# A nanobody against a BrnT family toxin

The target is a bacterial toxin of the BrnT family, the toxic partner in a toxin–antitoxin pair. Its binding site combines a helical face, bearing aromatic and polar side chains, with a nearby strand and loops. The binder is a nanobody, numbered sequentially along its chain rather than by an antibody scheme. All structures and outcomes here are computed predictions, not laboratory measurements.

Target sequence: MTRHSKKRLFPEPIEFDWDEGNADKNWIRHHVSQNEAEFVFFNEPKFVFNDATHSKNEKRFVCLGKTRQGRHLFVSFIIREQKIRVISARDMTTKEHQEFDKYEKENS

Starting nanobody: QVQLQESGGGLVQPGGSLRLSCAASGSLSDNNFVGWYRQVPGKERELVATIFGESITNFADSARGRFTISRGNAKNTVYLQMNNLKPEDTAVYYCWSYDLNGRRSSTWGQGTQVTVSS

At the outset, the binder's F33, F52, W96 and Y98 cover a patch formed by the target's F39 and F42. Its CDR3 loop also hydrogen-bonds to the target's E15, Q34, N35 and E38, while framework residues Y37 and W108 rest on the target's P13. Every change is made in the binder, and each mutant is compared with the reference, the best design so far, which is initially the starting nanobody.

## D30E/S106L

D30 in CDR1 only grazes the target's R68, while S106 in CDR3 hydrogen-bonds to the target's E15 through both side chain and backbone. The mutant is a far poorer predicted binder, with no reliable placement on the toxin. Leucine lacks serine's hydroxyl, a plausible cost beside a carboxylate, although D30E may contribute.

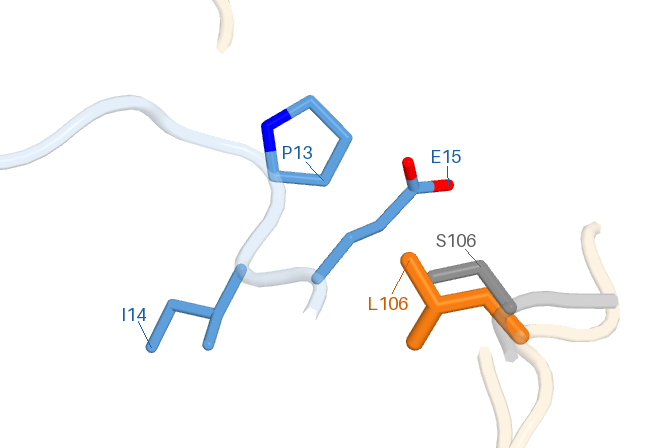
S106L near the target's P13, I14 and E15, with the old side chain gray, the new one orange and target residues blue. Each close-up shows one of several predicted models, with close polar atoms joined by dashes; the description keeps to bonds found in a majority of the models.

## F33I/Y98I

F33 in CDR1 lies against the target's F39 and F42. Y98 in CDR3 contacts the target's F16, E38 and F42 and hydrogen-bonds to E38. The modelled interaction gets much weaker, and its geometry becomes uncertain. Isoleucine is hydrophobic, but probably cannot cover this aromatic surface as broadly as the rings do.

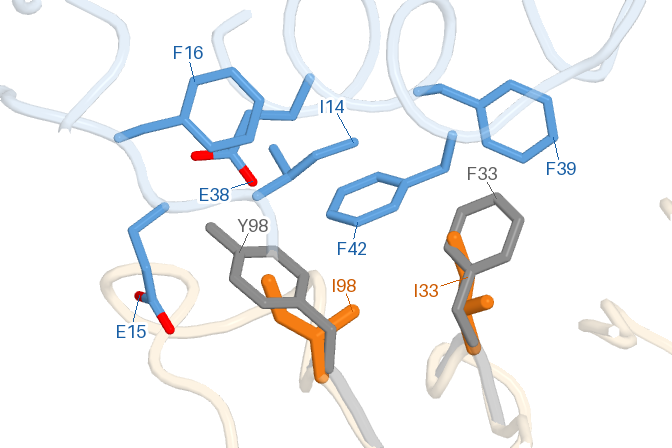
F33I and Y98I, overlaid on the earlier pose, by the target's F16, E38, F39 and F42.

## Y98F/R104L/S106R

Y98 and S106 hydrogen-bond to the target's E38 and E15, respectively. R104, also in CDR3, forms a salt bridge with the target's E38 and hydrogen bonds with Q34 and N35. These changes are expected to hurt badly, and no convincing complex emerges. The ring at position 98 survives, so the loss of polar groups suited to the glutamates is a likely cause.

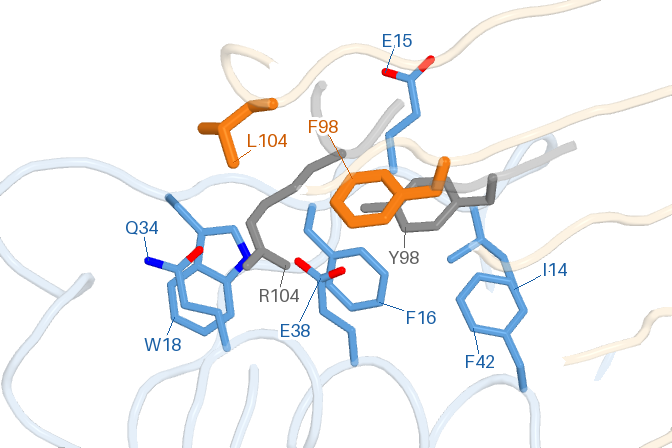
Y98F and R104L beside the target's F16, Q34, E38 and F42.

## F33I/L100Y/N101S

F33 covers the target's F39 and F42, while in CDR3 L100 leans on the target's E38 and N101 hydrogen-bonds to N35. Predicted binding falls sharply, leaving the orientation in doubt. F33I recurs from an earlier poor mutant and is a suspect, but a bulkier residue at 100 or a shorter one at 101 could also matter.

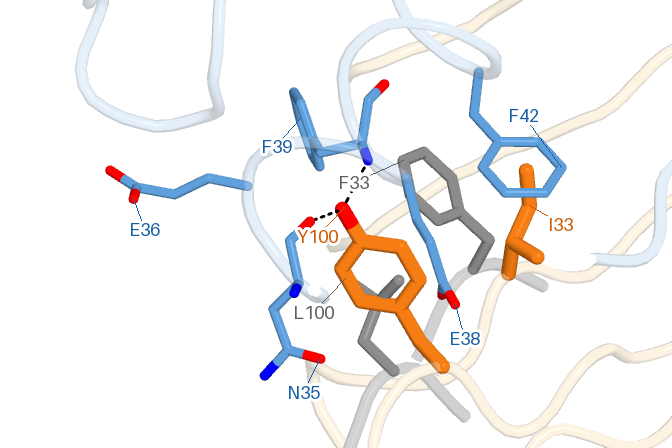
F33I and L100Y near the target's N35, E38, F39 and F42.

## F33W/S55D

F33 sits on the target's F39 and F42, and S55 in CDR2 has no lasting contact with the toxin. This mutant is a better predicted binder and becomes the reference. W33 keeps both phenylalanines and extends to the target's N43. Elsewhere, the binder's I56 meets the target's F39, and its Y37 and L47 backbone engage the target's E12. The larger indole plausibly fills the patch better. D55 makes no steady contact here, but its share cannot be separated.

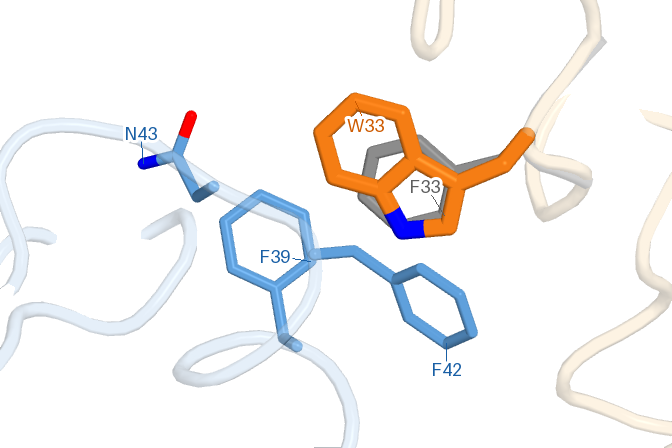
F33W against the target's F39, F42 and N43.

## I56M/Y98R/S106R

I56 in CDR2 contacts the target's F39 and R68, Y98 bridges E38 and F42, and S106 bonds to E15. The modelled interaction is far weaker, with no dependable arrangement. Arginines might seem natural partners for the glutamates, but a long, flexible cation probably substitutes poorly for a fitted ring or a small hydroxyl.

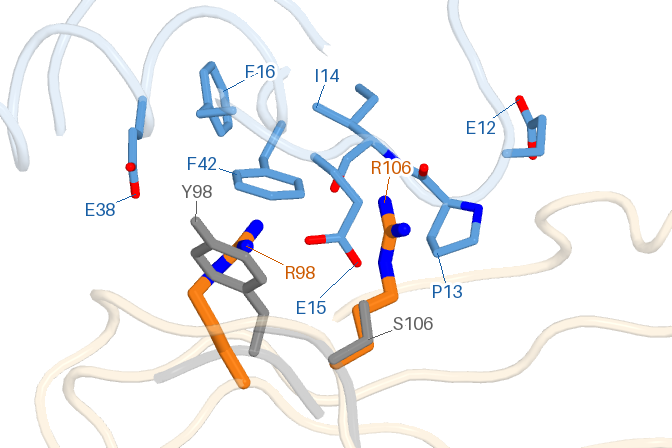
Y98R and S106R, superimposed on the earlier pose, near the target's E15, E38 and F42.

## W33F/L100H/R104L

W33 spans the target's F39, F42 and N43, L100 touches E38, and R104 ties together Q34, N35 and E38. The combination is expected to hurt severely, and the complex is poorly defined. Phenylalanine at 33 supported the starting interface, so suspicion falls more on the lost arginine or the new histidine.

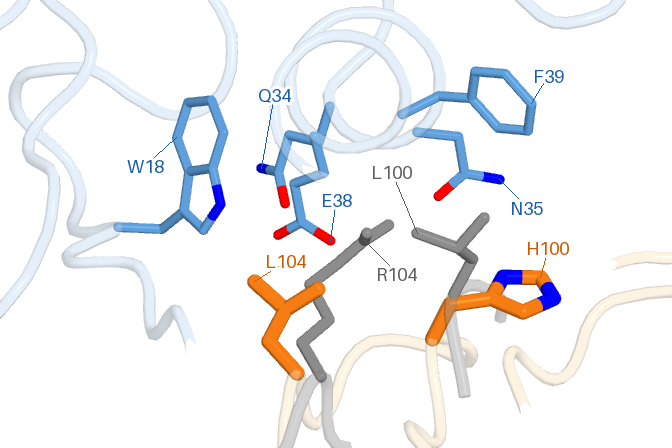
L100H and R104L, placed on the earlier pose, by the target's Q34, N35 and E38.

## G53P/Y98N/S105L

G53 in CDR2 and S105 in CDR3 merely brush the target's R68 and E15, respectively, whereas Y98 presses on E38 and F42. The result is a much poorer predicted binder of uncertain orientation. Asparagine can form hydrogen bonds but lacks tyrosine's reach and surface, and proline may also distort CDR2.

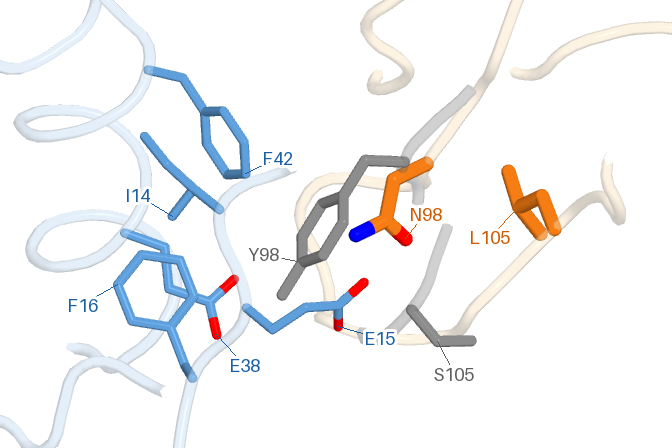
Y98N and S105L, overlaid on the earlier pose, near the target's E15, E38 and F42.

## I56Q/R104Q

I56 rests on the target's F39 and R68, and R104 pairs with E38 while bonding to Q34 and N35. The modelled interaction weakens greatly and has no trustworthy geometry. Glutamine keeps polarity at 104 but gives up the charge, and at 56 it puts an amide beside an aromatic ring. Either could be responsible.

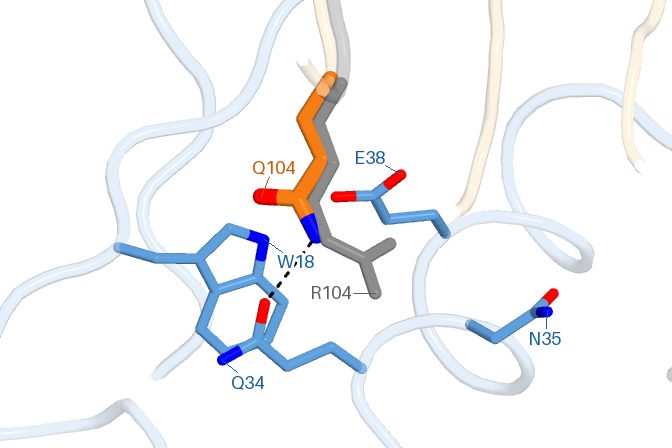
R104Q beside the target's Q34, N35 and E38.

## G53H/Y98N/L100D

G53 lies at the fringe of the target's R68, while Y98 and L100 both contact the target's E38. This mutant is a far poorer predicted binder and cannot be placed with confidence. Besides losing the tyrosine ring, it brings an aspartate close to that glutamate, where like charges probably repel.

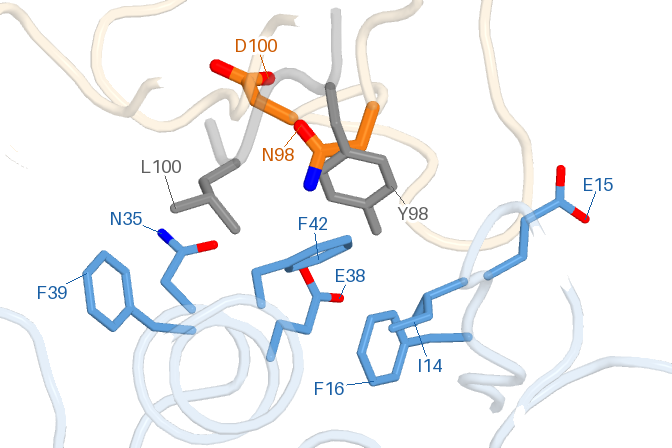
Y98N and L100D near the target's N35, E38, F39 and F42.

## I56L/L100V

I56 contacts the target's F39 and R68, and L100 contacts E38. Predicted binding is essentially unchanged, so the reference stays. L56 keeps the same partners, and V100 shifts to the target's N35. The binder's L47 loses its bond to the target's E12, and its N58 lets go of the target's N43. Both changed positions seem to tolerate a similar aliphatic residue.

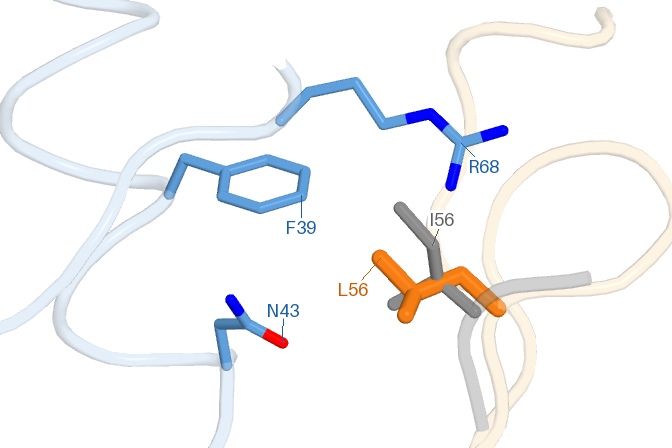
I56L by the target's F39, N43 and R68.

## F52D/N101L

F52 in CDR2 lies on the target's F39 and R68, and N101 now only skims N35. The pair is expected to hurt greatly, and no clear binding mode appears. Aspartate could in principle pair with the arginine, but burying its charge against the phenylalanine may be costly. Leucine also removes an amide from a polar neighborhood.

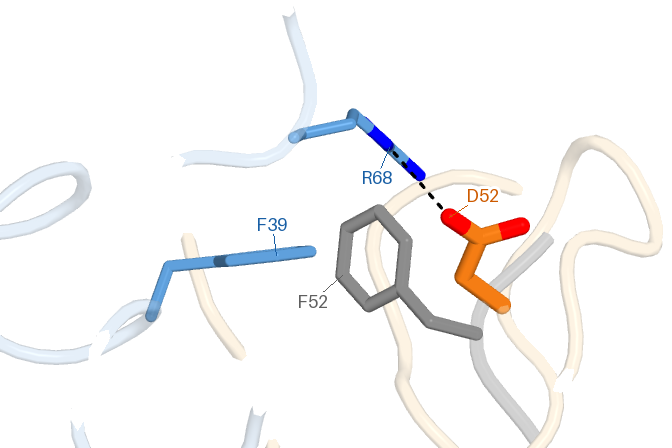
F52D near the target's F39 and R68.

## F52Q/I56L/L100P

F52 and I56 both touch the target's F39 and R68, while L100 lies against E38. The modelled interaction gets stronger, and all three changes enter the reference. Q52 and L56 keep only the target's F39, and P100 makes just glancing contact with N35 and E38. These contacts do not explain the gain. Since I56L appeared in a neutral mutant, the glutamine or a loop-stiffening proline is the likelier source.

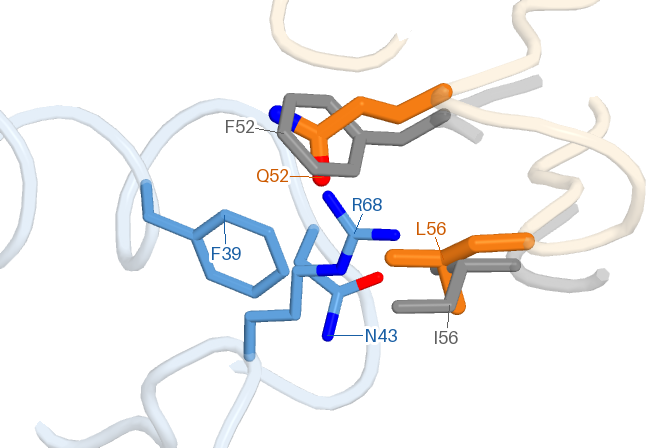
F52Q and I56L beside the target's F39, N43 and R68.

## G53L/L56R/Y98F

G53 has no persistent partner, L56 touches the target's F39, and Y98 contacts F42 and bonds to E38. The mutant is a much poorer predicted binder, without a well-defined complex. Y98F removes the hydroxyl that serves the glutamate, while R56 brings positive charge toward the target's R68. Both are plausible penalties.

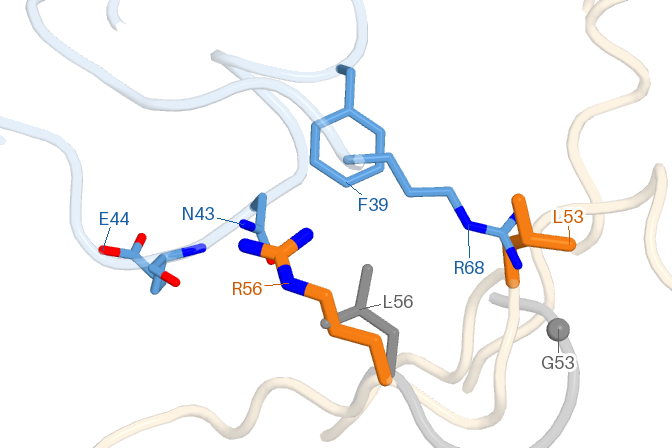
G53L and L56R, superimposed on the earlier pose, near the target's F39, N43 and R68.

## L56N/Y98N

L56 rests on the target's F39, and Y98 on E38 and F42. These changes are expected to hurt considerably, and the nanobody's position becomes unreliable. Each puts a short amide where a hydrophobic group met a phenylalanine, probably leaving the aromatic patch poorly covered.

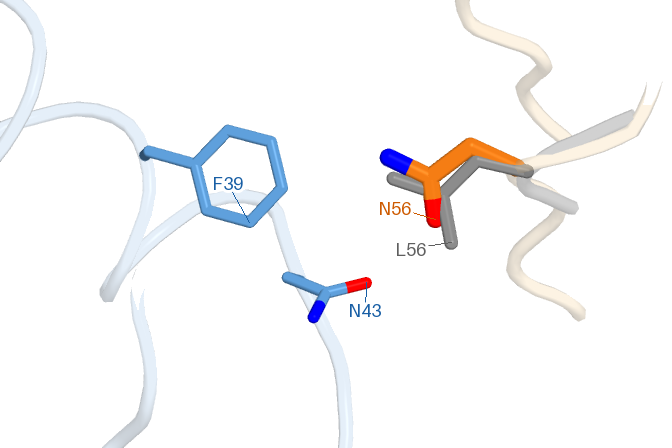
L56N, overlaid on the earlier pose, by the target's F39 and N43.

## L56I/P100Q

L56 contacts the target's F39, while P100 scarcely reaches N35 and E38. This mutant is a better predicted binder and replaces the reference. Q100 lies against the target's N35 and hydrogen-bonds to its backbone and to E38. I56 regains the target's R68, which the binder's Q52 now engages through a backbone hydrogen bond. Glutamine's long, neutral side chain seems well suited to the polar helix, although the restored isoleucine may share the credit.

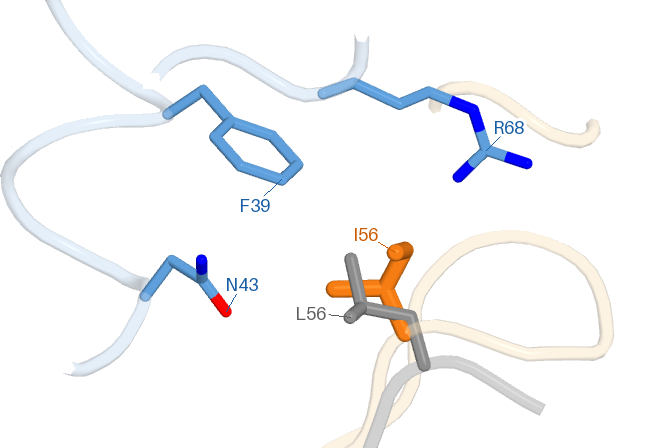
L56I against the target's F39, N43 and R68.

## Y98L/S105Q

Y98 nestles among the target's F16, E38 and F42, and S105 is at the edge of E15. The modelled interaction gets far weaker, with no credible docking. Leucine offers neither a ring nor a hydroxyl. Given the marginal contact of S105, the tyrosine is the more probable loss.

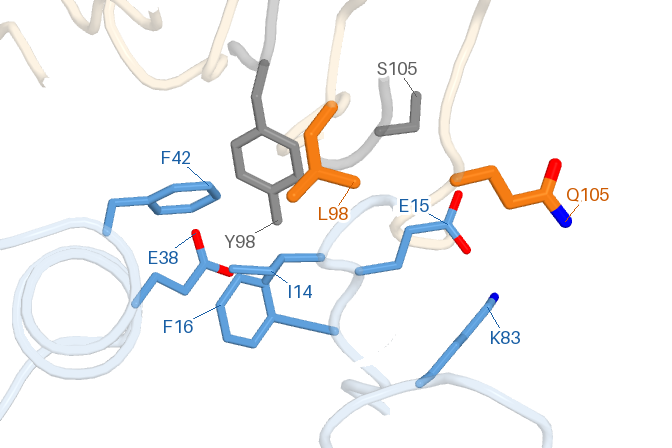
Y98L and S105Q near the target's E15, F16, E38 and F42.

## Q100K/R104L

Q100 hydrogen-bonds to the target's N35 and E38, and R104 binds both of these along with Q34. The mutant is a far poorer predicted binder, and the contacts rearrange. K100 takes up a salt bridge with the target's E38 and bonds to N35, while L104 moves to the target's W18 and makes a backbone bond with K83. The binder's Q52 loses the target's F39 and R68. Despite new contacts from the binder's W33, Y37 and T50, a relocated positive charge apparently cannot replace the arginine's network.

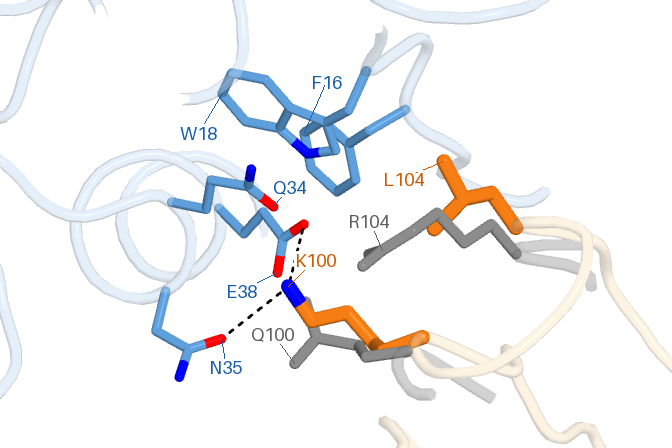
Q100K and R104L, with the old binder laid onto the new pose, by the target's W18, Q34, N35 and E38.

## I56W/S106Y

I56 contacts the target's F39 and R68, and S106 hydrogen-bonds to E15. The modelled interaction gets weaker, so neither change is kept. W56 retains the target's F39 but trades R68 for N43, which the binder's W33 and N58 both lose. Y106 spreads over the target's P13, I14 and E15, bonding to the I14 backbone instead of E15. The added bulk seems to displace useful contacts.

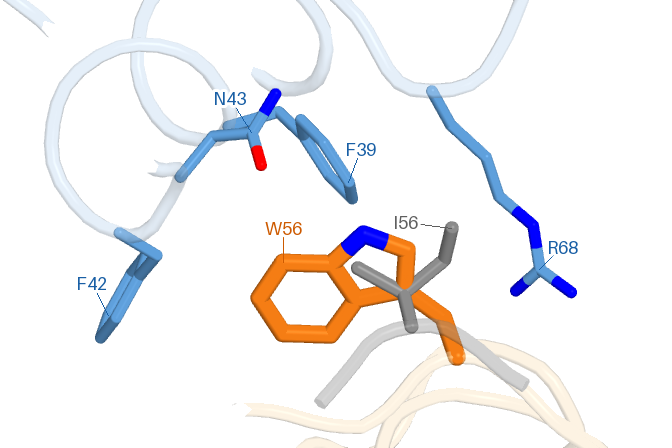
I56W beside the target's F39, F42, N43 and R68.

## The best design

The best design comes from the L56I/P100Q mutant and differs from the start by F33W/F52Q/S55D/L100Q. It is a far better predicted binder than the starting nanobody, with a confidently modelled interface in which its Q52 hydrogen-bonds to the target's R68 and its D55 forms a salt bridge with the same residue.

Final sequence: QVQLQESGGGLVQPGGSLRLSCAASGSLSDNNWVGWYRQVPGKERELVATIQGEDITNFADSARGRFTISRGNAKNTVYLQMNNLKPEDTAVYYCWSYDQNGRRSSTWGQGTQVTVSS

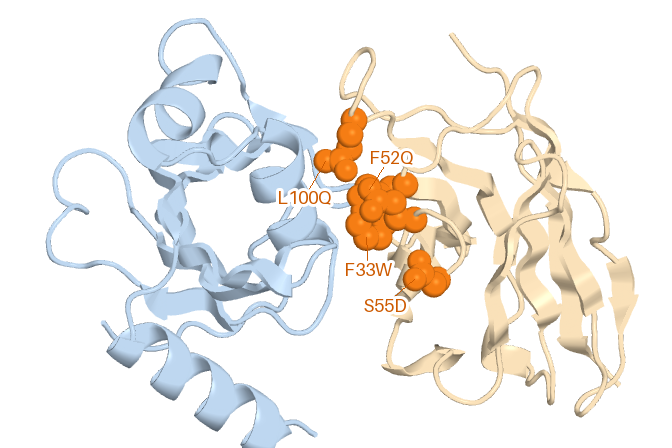
The final complex, with the target pale blue, the binder pale orange and side chains that differ from the start as orange spheres.

## What the target wants

The predictions favor broad aromatic cover of the target's F39 and F42, supplied by the binder's W33, W96 and Y98, with isoleucine or leucine at 56. Around the target's Q34, N35 and E38, they favor the tyrosine hydroxyl at binder position 98, glutamine at 100 and arginine at 104. Every mutant lacking Y98 or R104 is a far poorer predicted binder, although each carries other changes too.

At the rim, the favored design offers serine at 106 to the target's E15, glutamine at 52 and aspartate at 55 to R68, and asparagine at 58 to N43 and E44. Its framework Y37 and W108 cover the target's P13.

The predictions argue against shrinking the rings at binder positions 33 and 98, removing the charge at 104, or putting polar or very bulky residues at 56 and large ones at 106. Aspartate at 52 or 100 also looks unfavorable. Because changes were always combined, these preferences remain inferences.